# Stepwise changes to a minibinder against a Mesorhizobium DUF3310 protein

The target is a DUF3310 domain-containing protein from an unclassified Mesorhizobium.

Target sequence: MTSKQESKWTAFAAKVAAHIRDYVIPQYGDEGEEPAQEYDARDCVEQSKRYLARFGKSQRPGEEHRDLLKAAHWIQKAFDRLPEKRNG

Starting binder sequence: DDYRRFIRVLYRLLRGNPTADDLAELDREQERVVAAAETDEDRADIRSIFDGLRNATSRRELLKAINSLLIVTGVDDQSHEFHRAIRELAQ

Computed backbone of the complex, before any changes:
Amino acid sequence: MTSKQESKWTAFAAKVAAHIRDYVIPQYGDEGEEPAQEYDARDCVEQSKRYLARFGKSQRPGEEHRDLLKAAHWIQKAFDRLPEKRNG
Amino acid sequence: DDYRRFIRVLYRLLRGNPTADDLAELDREQERVVAAAETDEDRADIRSIFDGLRNATSRRELLKAINSLLIVTGVDDQSHEFHRAIRELAQ
Repeated sequence: MTSKQESKWTAFAAKVAAHIRDYVIPQYGDEGEEPAQEYDARDCVEQSKRYLARFGKSQRPGEEHRDLLKAAHWIQKAFDRLPEKRNG
Repeated sequence: DDYRRFIRVLYRLLRGNPTADDLAELDREQERVVAAAETDEDRADIRSIFDGLRNATSRRELLKAINSLLIVTGVDDQSHEFHRAIRELAQ
């Protein structure tokens, strides 16, 4: 039996995956193609911070959820690009 | 109108051949975006982004500044033309 917190994370992760499939890949390309391929972990953290700073400032419905999904994707990129990834 | 003109400026920056009119438009756009900002922190951040556009020493630095500007202005979801140009330059 999966905990409530794990179930909520799994549902959120599925939404991030759908955002990548349906928005990120068509717009920017996949790994190896995207303009941000050269960004290091700090660059990715900076991008995530910009989406979080934008959160709540939009007047358009749905923008807050999208900003959180975009921020989460940039956090995942930052995590994968840390210099100590081999040992961590 | 102003949005489309400015996207063309960003496109020419990425291709490395901005005109004098493009550079003047960059200055005007900076004034516009700074004037619309609500806090001193936002204004300083915007100035830093535009400094990055002018002073980038690599394609990576330029792309970071451009992407940051698109996020701050909310344009990142709206311009297929600019995204196509970014993808072309990434290749």

All structures and outcomes here are computed predictions, with no binding measured.

## S68->N/I71->L

The first mutant alters S68 and I71 in binder helix 4. Their contacts are unknown, because the starting design, the initial incumbent, has no reliable placement on the target. The result is a predicted loss. The mutant is also unplaced, so contacts offer no explanation.

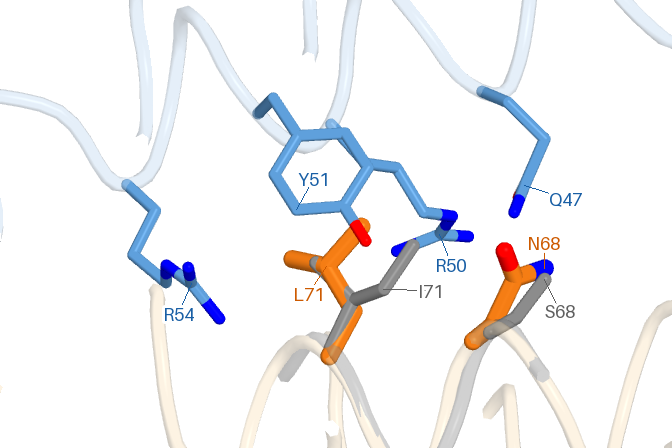
S68->N and I71->L near target Q47, R50, Y51 and R54, with old side chains gray, new ones orange and target residues blue. These views use one predicted model apiece and draw its polar contacts as dashes; a bond that most other predictions lack is treated as absent in the text.

## K64->Y/I71->W

Aromatics replace K64 and I71 of helix 4, neither with known partners. The pair brings a predicted loss. No dependable pose emerges, and the two changes cannot be judged separately.

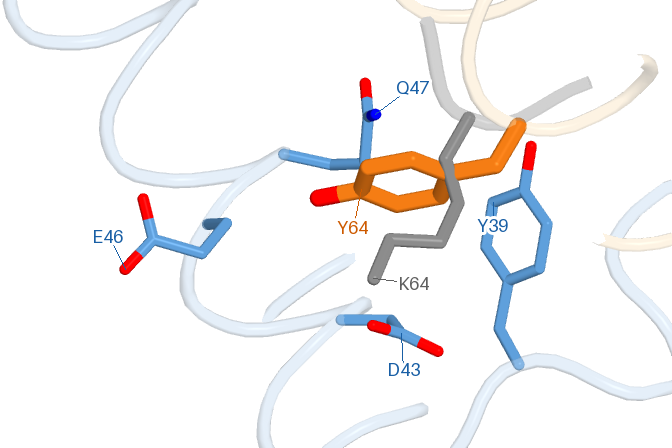
K64->Y beside target Y39, D43, E46 and Q47.

## D76->T

Loop residue D76, its contacts undefined, becomes threonine. This single change gives a predicted loss. The aspartate's charge or its effect on loop shape may matter, but there is no trustworthy pose to check.

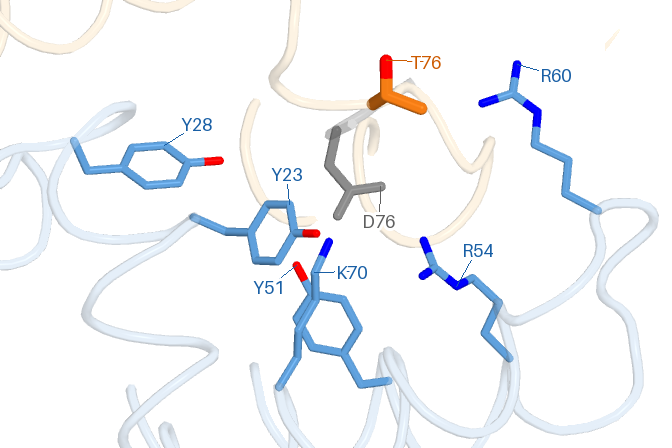
D76->T among target Y23, Y51, R54 and K70.

## D45->Q/N67->I

D45 in helix 3 loses its charge and N67 in helix 4 turns hydrophobic; neither has an assignable partner. The prediction is essentially unchanged. Docking remains uncertain, and the incumbent stays.

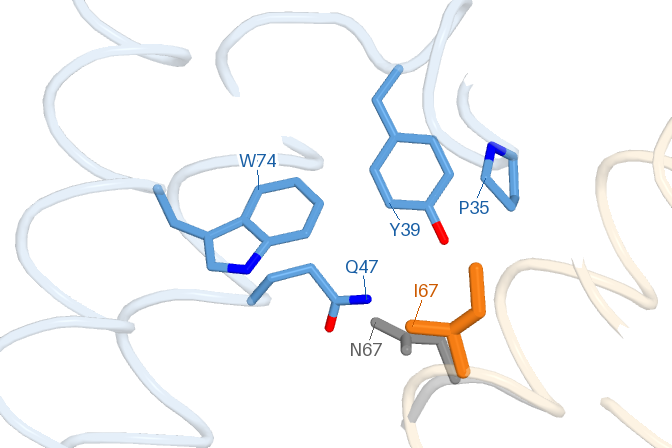
N67->I with target P35, Y39, Q47 and W74.

## H83->V

In helix 5, valine replaces H83, whose contacts are unresolved. Neither a gain nor a loss is predicted. The mutant still lacks a settled position and is set aside.

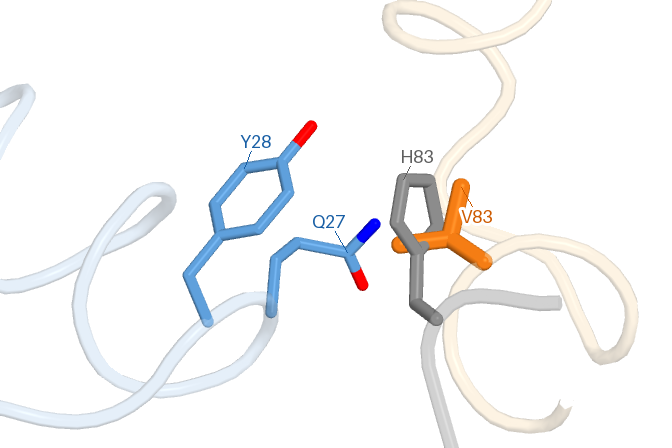
H83->V next to target Q27 and Y28.

## D42->E/D45->F

Two helix 3 aspartates without known contacts change, D42 to a longer acid and D45 to an aromatic. A predicted loss follows. With no credible complex, its cause stays open.

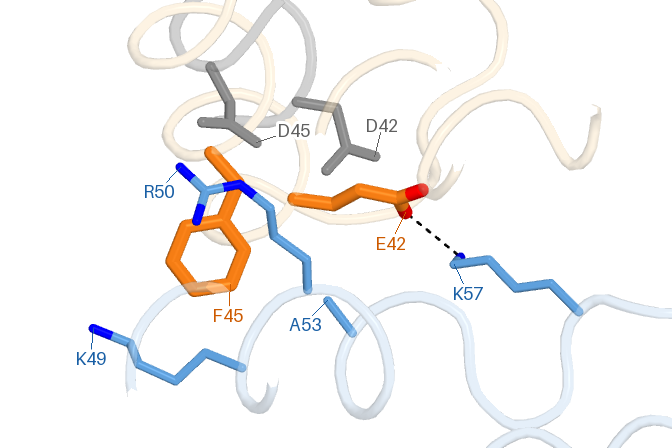
D42->E and D45->F near target K49, R50, A53 and K57.

## K64->E/S68->D

Helix 4 takes on acids at K64 and S68, neither with established partners. The mutant registers a predicted loss. Negative charge may be unwelcome here, though the placement is too uncertain to show why.

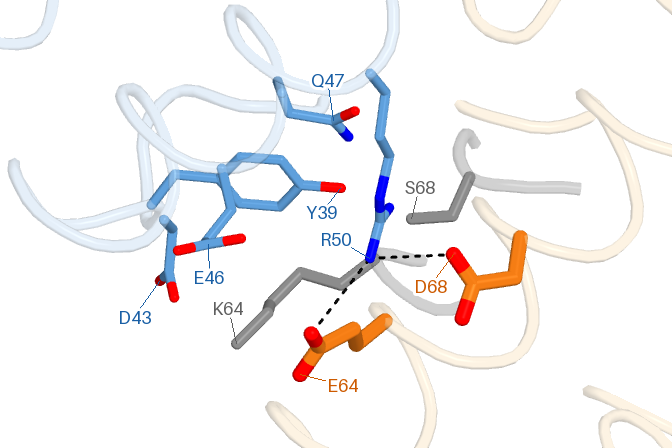
K64->E and S68->D with target Y39, D43, E46, Q47 and R50.

## I71->Q/Q78->D

I71 in helix 4 turns polar and loop residue Q78 turns acidic, their original contacts unknown. The outcome is a predicted loss, without a reliable pose. Every mutant replacing I71 has fared worse, but each carries a second change.

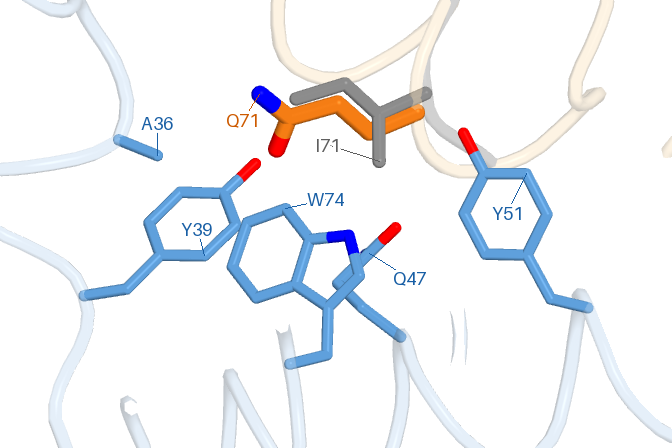
I71->Q near target Y39, Q47, Y51 and W74, with the old binder overlaid on the new pose.

## R87->A

R87 in helix 5, with no defined partner, is cut back to alanine. The prediction holds about level, and the starting design remains the incumbent. Since neither docks convincingly, this says little about the arginine's role in a complex.

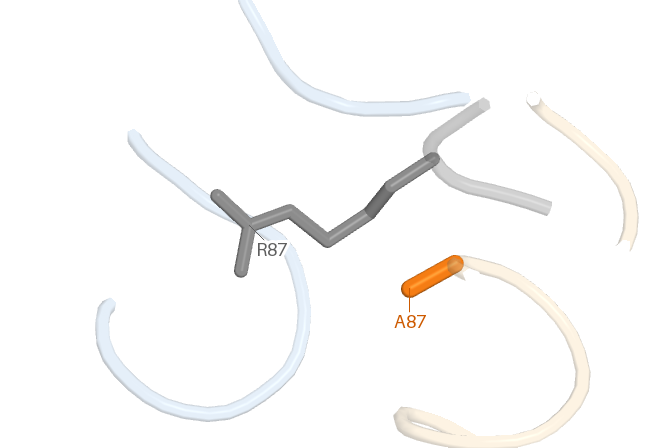
R87->A with the old binder overlaid on the new pose and no target residue near enough to draw.

## G74->D

Aspartate replaces G74, in the loop after helix 4, where no contacts can be assigned. The result is a large predicted gain, and the mutant becomes the incumbent.

The binder now has a defined pose. D74 forms salt bridges with target R54 and R60 and a hydrogen bond to target S58, although the like charge of target E63 is close. This change alone accounts for the gain, probably because a carboxylate paired with the arginines anchors the loop. Losing glycine's flexibility may also help.

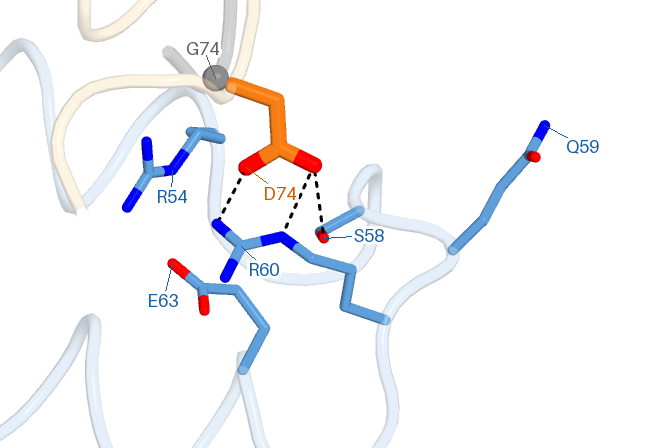
G74->D with target R54, S58, R60 and E63.

## R59->Q/D74->N/S79->M

R59 in helix 4 grazes target E38, loop residue D74 pairs with target R54 and R60, and S79 in helix 5 hydrogen-bonds to target Q27. Replacing all three produces a predicted loss. The pose becomes uncertain again. Asparagine has roughly aspartate's shape but no charge, so missing salt bridges are a likely cause, though the other changes may contribute.

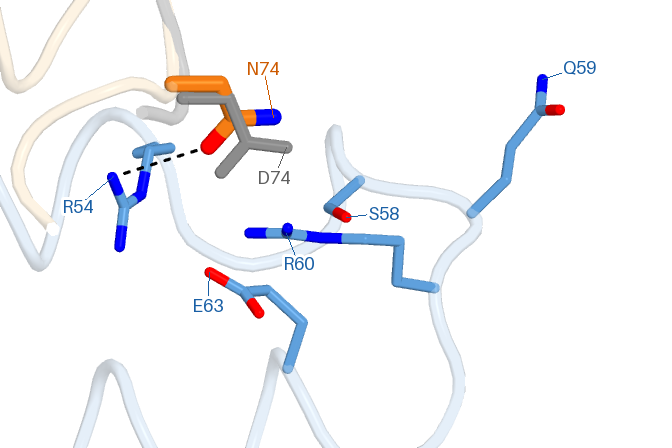
D74->N beside target R54, S58, R60 and E63.

## D42->E/H83->W

D42 in helix 3 only just reaches target K57, while H83 in helix 5 rests against target Q27 and Y28. Enlarging both yields a predicted gain, and both changes carry forward.

E42 makes a salt bridge with target K57, and W83 extends the histidine's packing to target P35. Elsewhere, binder V72 settles against target R50, and binder D74 adds a backbone hydrogen bond with target R60. The acid's longer reach and the broader ring could each be responsible. The earlier loss involving D42->E came with D45->F and an unplaced binder.

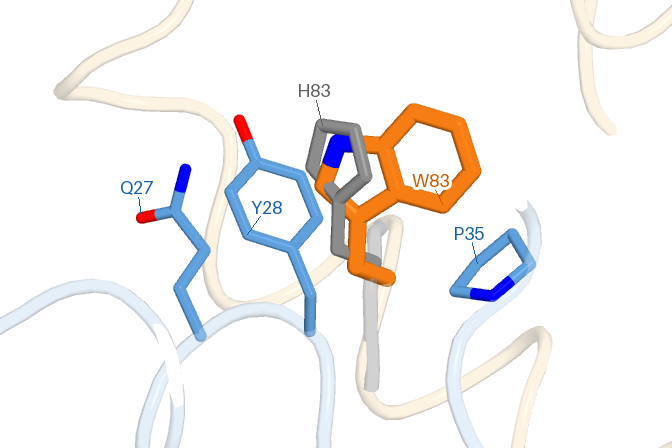
H83->W against target Q27, Y28 and P35.

## I49->G/H80->S/R87->S

I49 in helix 3 lies against target R50. In helix 5, H80 hydrogen-bonds to the backbone of target P26 and touches target Q27, while R87 bonds to the backbone of both and leans on target Y28. Shrinking all three causes a large predicted loss.

No reliable pose survives. Stripping contacts from two helices at once is a plausible reason, and glycine may also destabilize helix 3, but no single change can be blamed.

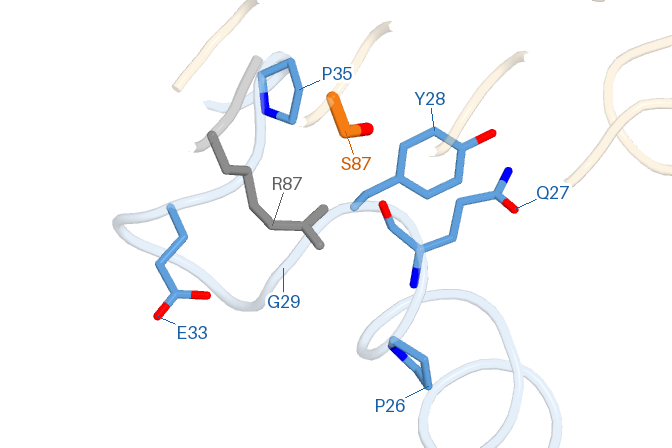
R87->S near target P26, Q27 and Y28, with the mutant overlaid on the earlier design's pose.

## L63->V/K64->R/N67->Q

All three helix 4 residues hydrogen-bond with target Y39, L63 and K64 through backbone bonds. L63 also touches target P35, while K64 packs against target Y39 and D43 and forms salt bridges with target D43 and E46. The mutant shows a predicted gain and takes over as incumbent.

V63 contacts target P35 and Y39. R64 keeps the lysine's contacts except the bridge to target E46, and Q67 retains its hydrogen bond while reaching target W74. Binder W83 loses its packing against target Q27. A closer fit around target Y39 and W74 may outweigh the lost contacts, with credit going to the set.

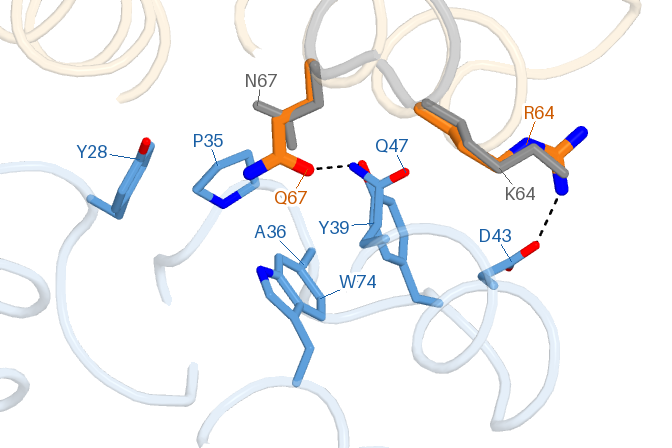
K64->R and N67->Q among target P35, Y39, D43 and W74.

## R59->L/S68->D

In helix 4, R59 has no lasting target contact, whereas S68 hydrogen-bonds to target Q47 and R50 and packs against the latter. A large predicted loss results.

D68 forms a salt bridge with target R50 but lacks serine's hydrogen bonds. Binder R64 also shifts, trading its packing against target D43 for contacts with target E46 and Q47. The site may prefer a small neutral hydroxyl, consistent with the earlier losses involving N68 and D68, although none isolates this position. A new salt bridge does not guarantee a better design.

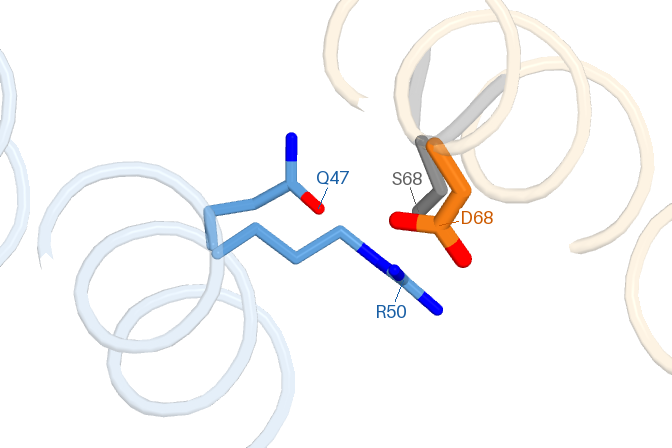
S68->D beside target Q47 and R50.

## L69->A/H80->E

L69 in helix 4 makes no persistent target contact, and H80 in helix 5 hydrogen-bonds to the backbone of target P26. Together the changes bring a predicted gain and are kept.

A69 remains off the interface, and E80 merely brushes target Q27, so their own contacts do not explain the result. Elsewhere, binder E38 meets target K57, binder E41 bridges to target K49, and binder D45 nears the like charge of target E46. Binder R60 loses target Y39 and D43, and binder V63 loses target Y39. The binder may be settling toward its helix 3 side.

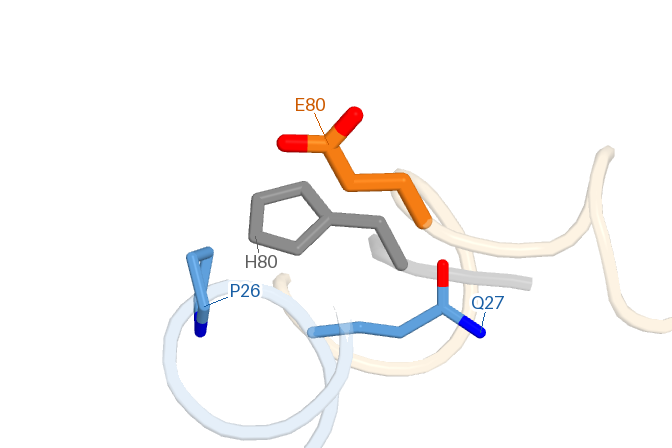
H80->E near target P26 and Q27.

## D74->R/E80->D

Loop residue D74 bridges to target R54 and R60 near target E63, and E80 in helix 5 lightly touches target Q27. Reversing the first charge and shortening the second acid gives a predicted loss, so the incumbent stands.

R74 pairs with target E63, packs along target R54, K57 and S58, and makes backbone hydrogen bonds with target R54 and R60. D80 stays marginal, while binder E38 gains a bridge to target K57 and binder I71 meets target Q47. These additions probably fail to offset losing aspartate's salt bridges and placing a positive charge beside target R54.

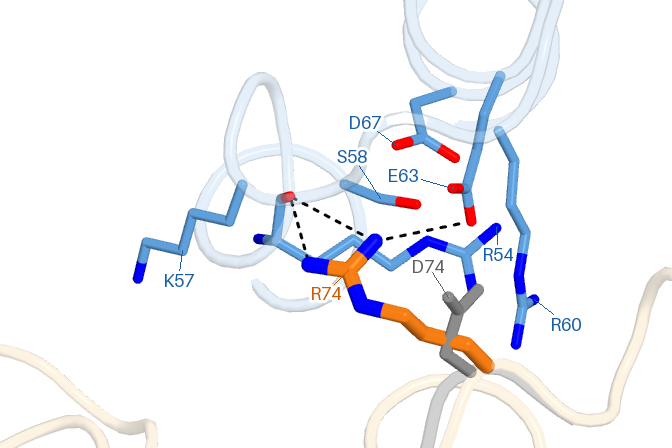
D74->R among target R54, K57, S58, R60 and E63.

## The final design and what the target wants

The best design carries G74->D, D42->E/H83->W, L63->V/K64->R/N67->Q and L69->A/H80->E. It is a large predicted gain over the start, with a confidently modelled interface.

Final sequence: DDYRRFIRVLYRLLRGNPTADDLAELDREQERVVAAAETDEERADIRSIFDGLRNATSRRELVRAIQSALIVTDVDDQSEEFWRAIRELAQ

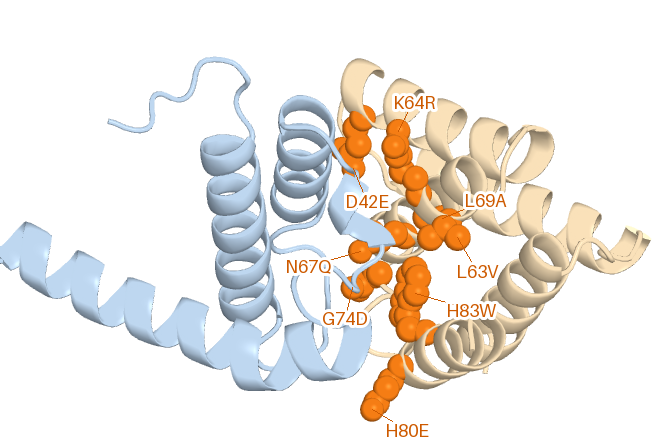
The final complex, with the target pale blue, the binder pale orange and side chains that differ from the start as orange spheres.

Above all, the predictions favor an acidic binder loop facing the target's basic patch. Binder D74, paired with target R54 and R60, is the only change shown to help on its own. Beside it, binder D76 bridges to target R54 and K70, and binder D77 to target R66 and K70.

Support elsewhere comes from combined changes and modelled contacts. On helix 3, the predictions favor acids at 41, 42 and 45 for target K49, K57 and R50, respectively. Hydrophobic binder I49, I71 and V72 pack around target R50. Helix 4 does well with valine at 63 for target P35, a positive charge at 64 for target D43, glutamine at 67 for target Y39, and serine at 68 for target Q47 and R50. On helix 5, a large aromatic at 83 covers target Q27, Y28 and P35, while binder S79 and R87 supply hydrogen bonds around target Q27.

The predictions argue against neutralizing or reversing the charge at binder position 74, putting threonine at 76 or an acid at 68, replacing I71, and shrinking positions 49, 80 and 87 together.